# Side-chain changes in a minibinder against a DPANN acyl-CoA thioesterase

The starting design was a 66-residue minibinder that laid one strand and two helices against a YbgC/FadM family acyl-CoA thioesterase from the DPANN group. All structures and effects on binding were computed rather than measured, and may be mistaken.

Target sequence: MEIKVNLNKLEFRVRYSHTDHFGVIYYGRYLDWLEAGRTEILRENGISYADYEKRGLFAPVVKLEIEYKKPAKYDEIIVLETRIERIGNSSVEFSYKLYRKGDNALVAGGKTVNVFIKKNGEKARVPDDVRNILED

Starting binder sequence: GASRRITAEIPPESYAAFIELYEELSAEHGVTFSEVQRLYLEGFDPDDPEATRERVLRRVAERKRR

Binder residues R4, I6, A8 and I10 formed backbone hydrogen bonds with target strand residues Y68, I66, L64 and V62, respectively. In the binder's first helix, Y15, F18, I19 and Y22 covered a largely nonpolar target surface around F58, P60, V62 and I117. In its second helix, F33 rested on target F58 and P60, Q37 hydrogen-bonded to the backbone of target V61, and R38 paired with target D32. Each step was compared with the incumbent, the best design up to that point.

## Step 1: Y15L+F18W

Predicted binding went down with Y15L+F18W. In the first helix, Y15 had touched target V62, I117 and G121, whereas the smaller leucine reached only I117. F18 had rested on target P60, but tryptophan found no stable contact. Neither change could be blamed separately, and both were discarded.

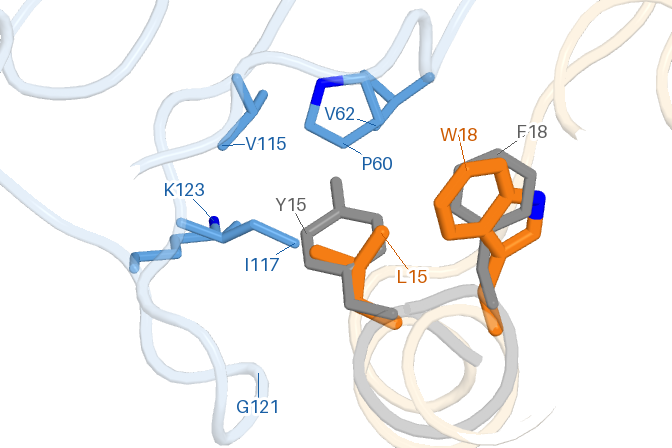
Y15L+F18W near target P60, V62, I117 and G121, with old side chains in gray, new ones in orange and target residues in blue. These views use one predicted model apiece and draw its polar contacts as dashes; some don't hold up in repeat predictions, and the text doesn't count them.

## Step 2: F33Y+Q37I

With F33Y+Q37I in place, the target was predicted to be engaged less well than by the incumbent. No reliable binding geometry emerged for this second-helix variant. Isoleucine could not supply glutamine's hydrogen bond to target V61, and tyrosine added a hydroxyl to a ring that had faced nonpolar target F58 and P60. Either might have contributed.

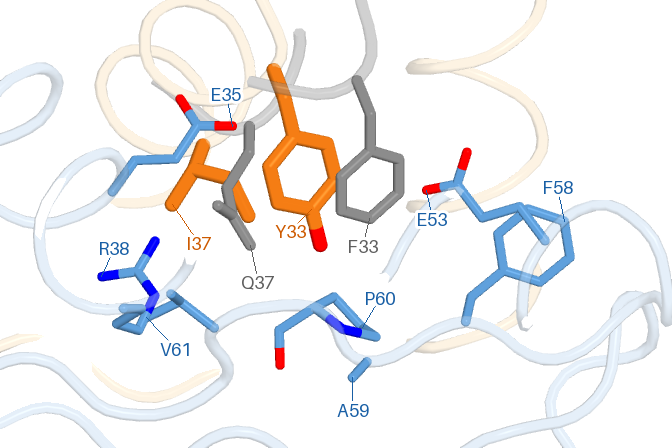
F33Y+Q37I near target E53, F58, P60 and V61.

## Step 3: Y15L+Q37T

The Y15L+Q37T variant was expected to associate less readily than the incumbent. Its placement was uncertain, so new contacts could not be assigned. Threonine, although polar, may have been too short to reach the backbone of target V61, but its effect was confounded with removal of the binder's Y15 ring.

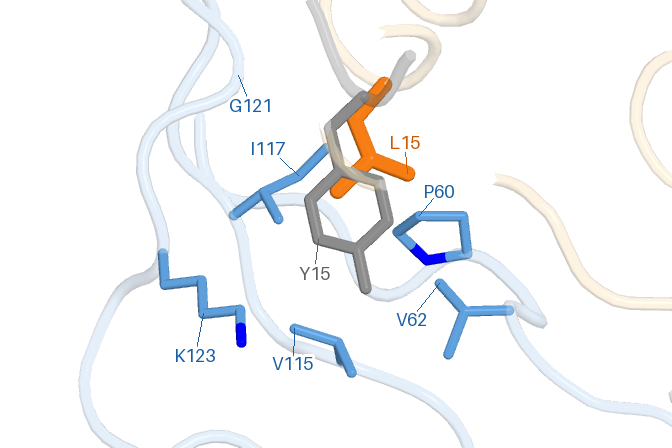
Y15L near target V62, I117 and G121.

## Step 4: S3L+Q37Y

Modeling suggested that, upon S3L+Q37Y, the binder lost affinity, and it yielded no dependable bound arrangement. Binder loop residue S3 had only grazed target Y68, while Q37 had fitted against target P60 and V61. A bulky ring at the more engaged position was the likelier cause, though it was not tested alone.

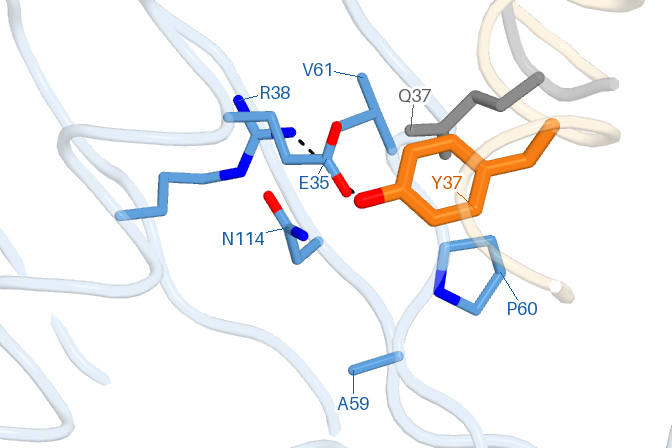
Q37Y near target A59, P60 and V61.

## Step 5: A16H+L41F

When introduced into the binder, A16H+L41F had little effect on predicted binding. In the first helix, histidine settled against target N120, which alanine had only brushed. In the second, phenylalanine kept leucine's contact with target V61 but exchanged L31 for V62 and L64. Further contacts appeared, including a hydrogen bond from binder S34 to target E35, without evident benefit. The starting design remained the incumbent.

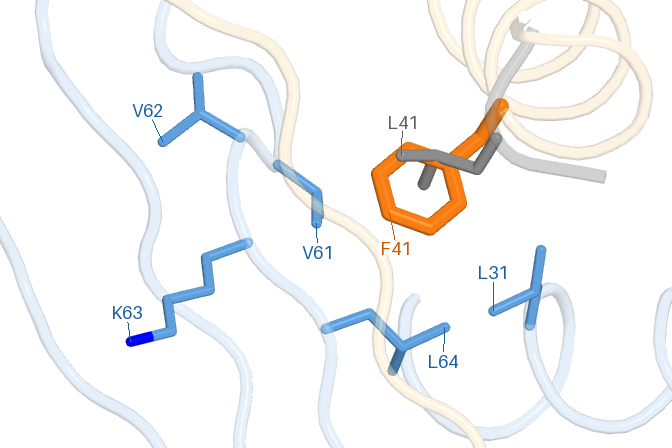
L41F near target L31, V61, V62 and L64.

## Step 6: A8L+Q37F

The A8L+Q37F mutant was classified by prediction as affinity-reducing and could not be placed with confidence. Binder A8 had paired with target L64 through its backbone, which leucine could in principle still do. Phenylalanine, however, could not reproduce glutamine's hydrogen bond to target V61. Every replacement of binder Q37 had fared poorly, suggesting a need for glutamine, although each came with another change.

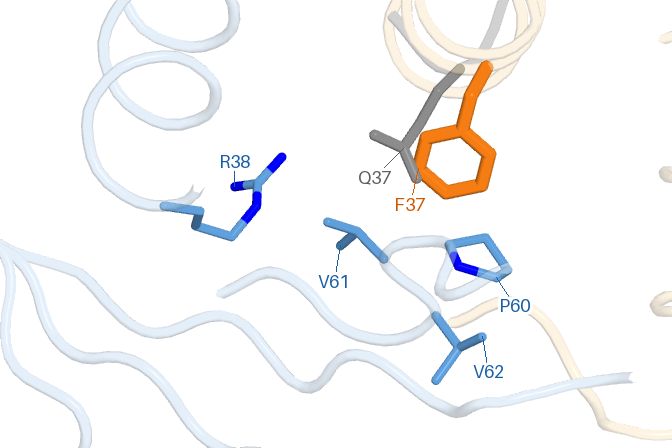
Q37F near target P60, V61 and V62.

## Step 7: I6T+T7R

Computed binding went up with I6T+T7R, both in the binder strand. T6 preserved isoleucine's packing against target Y27 and Y68 and its backbone pairing with target I66, while adding a hydrogen bond to Y68. Threonine plausibly suited this site by combining a strand-favoring branched shape with a hydroxyl. R7 lay against target E65 as T7 had, and binder S3 gained a hydrogen bond to target E67. This variant became the incumbent.

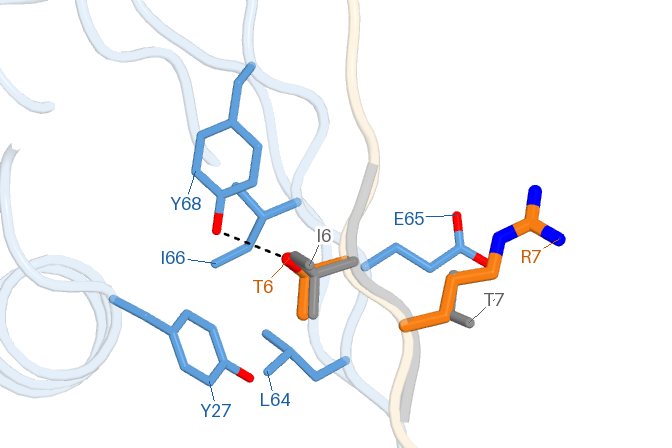
I6T+T7R near target Y27, E65, I66 and Y68.

## Step 8: R4Q+R5P

With R4Q+R5P in place, the modeled target was engaged about as well as by the incumbent. At the entrance to the binder strand, R4's backbone bond to target Y68 and R5's salt bridge to target E67 gave way to glancing contacts, and binder S3 lost its hydrogen bond. These peripheral interactions apparently contributed little. The changes were not kept.

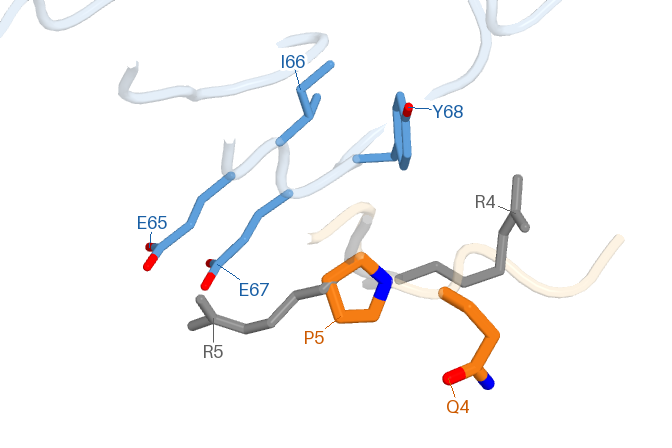
R4Q+R5P near target I66, E67 and Y68.

## Step 9: Y15F+I19W

The Y15F+I19W variant was predicted to associate less readily than the incumbent. Binder F15 retained tyrosine's packing partners, and W19 spread beyond target F58, I117 and K119 to K118, N120 and G121. However, the salt bridge from binder E23 to target K119 disappeared. The large indole may have crowded this target loop, although a cost from losing the tyrosine hydroxyl could not be excluded.

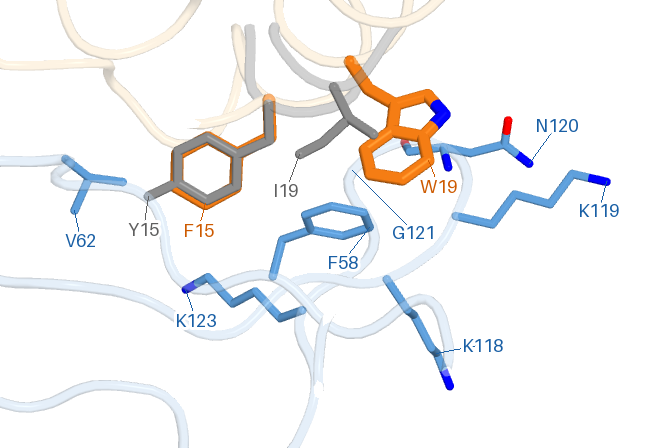
Y15F+I19W near target F58, V62, K119 and N120.

## Step 10: A2P+R7T

Modeling suggested that the binder retained its affinity upon A2P+R7T. Binder loop position 2 made no lasting contact as either residue, and the restored T7 still lay against target E65. Since giving up arginine had no clear cost, I6T seemed the likelier source of the gain in step 7. The incumbent, with R7, was retained.

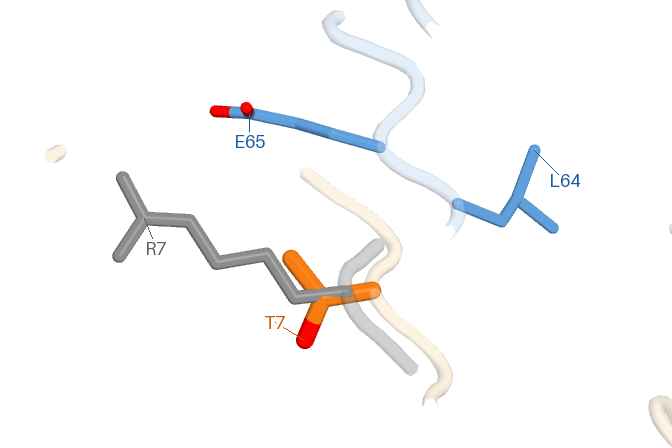
R7T near target L64 and E65.

## Step 11: R4K+A8E

Introducing R4K+A8E left computed binding essentially unchanged. Binder K4 preserved arginine's charge, along with its packing and backbone bond to target Y68. E8 kept the strand pairing with target L64 and also packed against it, presumably through its methylene groups. The tolerance was consistent with an interaction resting mainly on the backbone. Neither change was carried forward.

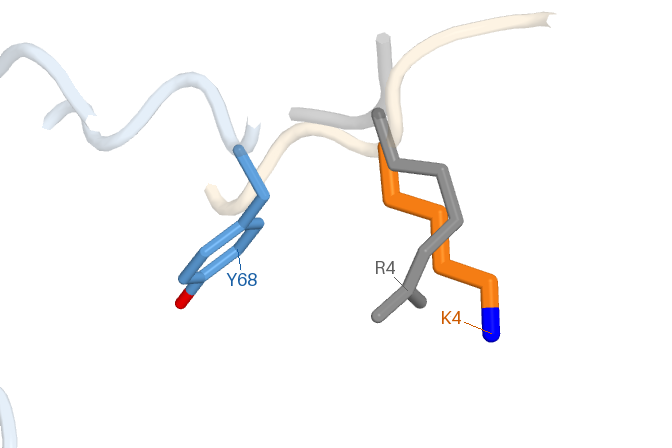
R4K beside target Y68.

## Step 12: S34I+R38F

The prediction classed S34I+R38F as affinity-reducing. In the second helix, I34 still touched target E35 and F38 still touched target G28 and L31, but arginine's salt bridge to target D32 was gone. Nonpolar side chains probably matched this acidic face of the target helix poorly, though their separate effects were unresolved.

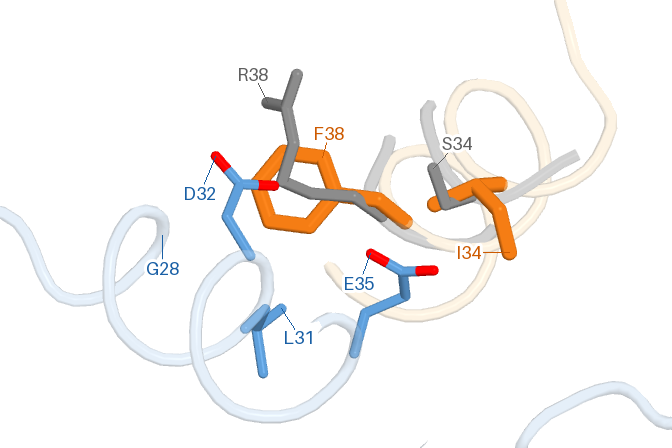
S34I+R38F near target G28, L31, D32 and E35.

## Step 13: S3P+Y15L

With S3P+Y15L, predicted binding fell. Proline removed the binder loop's hydrogen bond to target E67, while L15 kept target V62 and I117 but lost G121 and K123. Binder E9 and I10 also ceased packing against target K63 and V62. Because the loop bond had been dispensable in step 8, the thinner packing was a possible explanation in this combination.

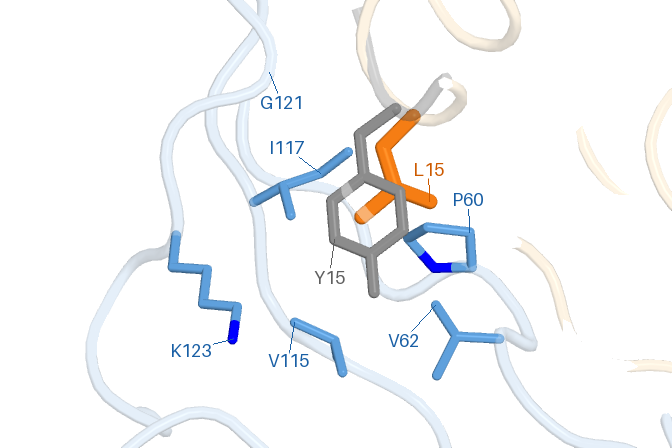
Y15L near target V62, I117, G121 and K123.

## Step 14: Y15D+F33L

With Y15D+F33L in place, predicted engagement was far worse than for the incumbent, and no trustworthy complex was obtained. Aspartate introduced a charge where binder Y15 had covered target V62 and I117, and leucine removed the ring that had met target E53, F58 and P60. Disturbing the nonpolar contacts of both helices at once may have caused the large loss.

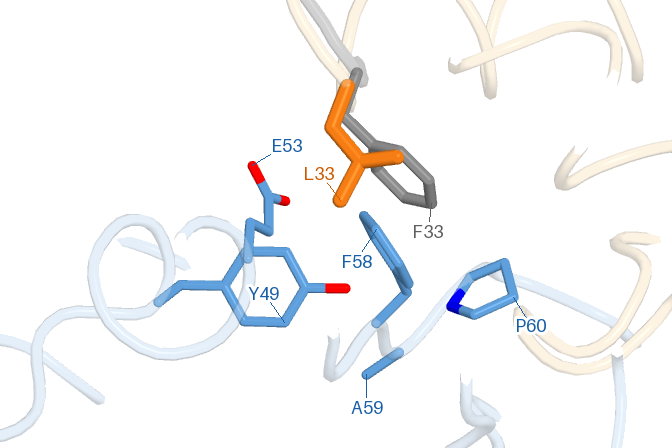
F33L, laid onto the earlier design's pose, near target E53, F58 and P60.

## Step 15: P12E+I19M

The P12E+I19M variant was expected to associate more readily than the incumbent. In the first helix, P12 had made no persistent contact, whereas glutamate lay against target K123 and formed a salt bridge with it. Flexible M19 preserved isoleucine's contacts with target F58, I117 and K119. The new charge pair offered a plausible explanation, but methionine may also have fitted better. Both changes were carried forward.

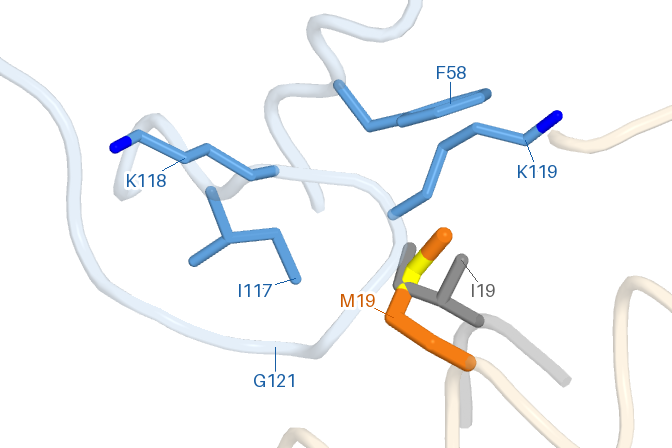
I19M near target F58, I117 and K119.

## Step 16: A8V+Y15L

Modeling suggested that, upon A8V+Y15L, the binder gained affinity. V8 kept the backbone bond and packing that alanine made with target L64 in the incumbent. L15 retained only I117 among tyrosine's target partners, and binder F18 lost contact with target P60, so the contacts did not explain the gain. Valine's preference for strands, or the presence of E12 and M19, may have distinguished this variant from earlier ones bearing Y15L. Both changes were kept.

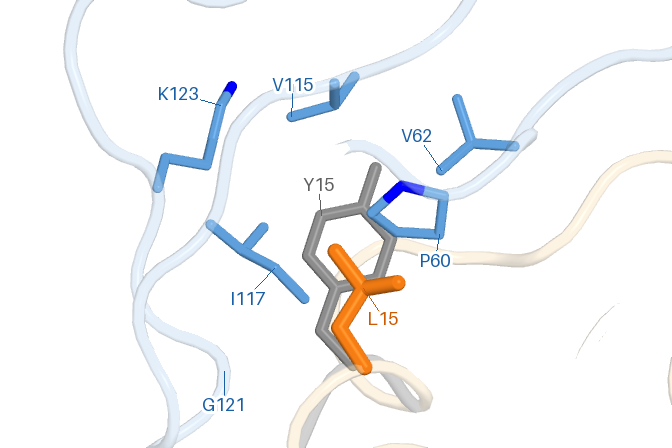
Y15L near target P60, V62, I117 and K123.

## The design carrying I6T+T7R+A8V+P12E+Y15L+I19M

The design from step 16 was the best overall, with a confidently modeled interface and far better predicted binding than the start.

Final binder sequence: GASRRTRVEIPEESLAAFMELYEELSAEHGVTFSEVQRLYLEGFDPDDPEATRERVLRRVAERKRR

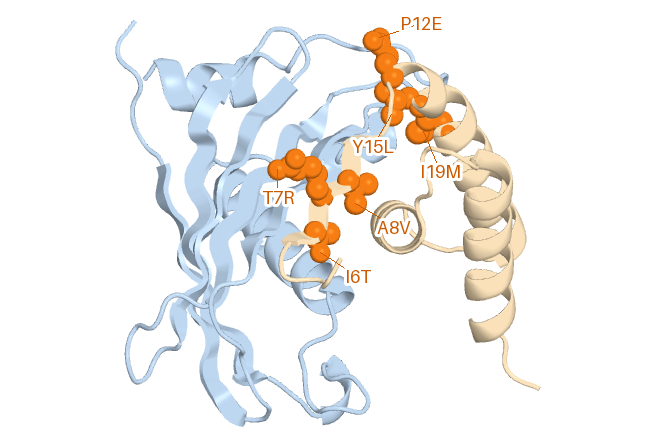
The final complex, with the target in pale blue, the binder in pale orange and side chains that differ from the start as orange spheres.

The predictions favored a binder strand paired along target V62 to Y68, with branched side chains at binder positions 6, 8 and 10: threonine to hydrogen-bond with target Y68, valine against L64 and isoleucine against V62. Binder positions 2, 4, 5 and 7 were permissive. In the first helix, they favored an acidic residue at 12 facing target K123, together with a flexible nonpolar residue at 19. Binder position 15 accepted tyrosine or leucine against target I117, although leucine accompanied a gain only in the final combination.

In the second helix, the predictions favored keeping aromatic F33 over target F58 and P60, Q37 bonded to the backbone of target V61, and small polar S34 and basic R38 opposite target E35 and D32. With the reservation that changes were tested in pairs, they argued against replacing binder Q37, making positions 34 and 38 nonpolar, putting tryptophan at 18 or 19 and, most strongly, combining a charge at 15 with loss of the ring at 33.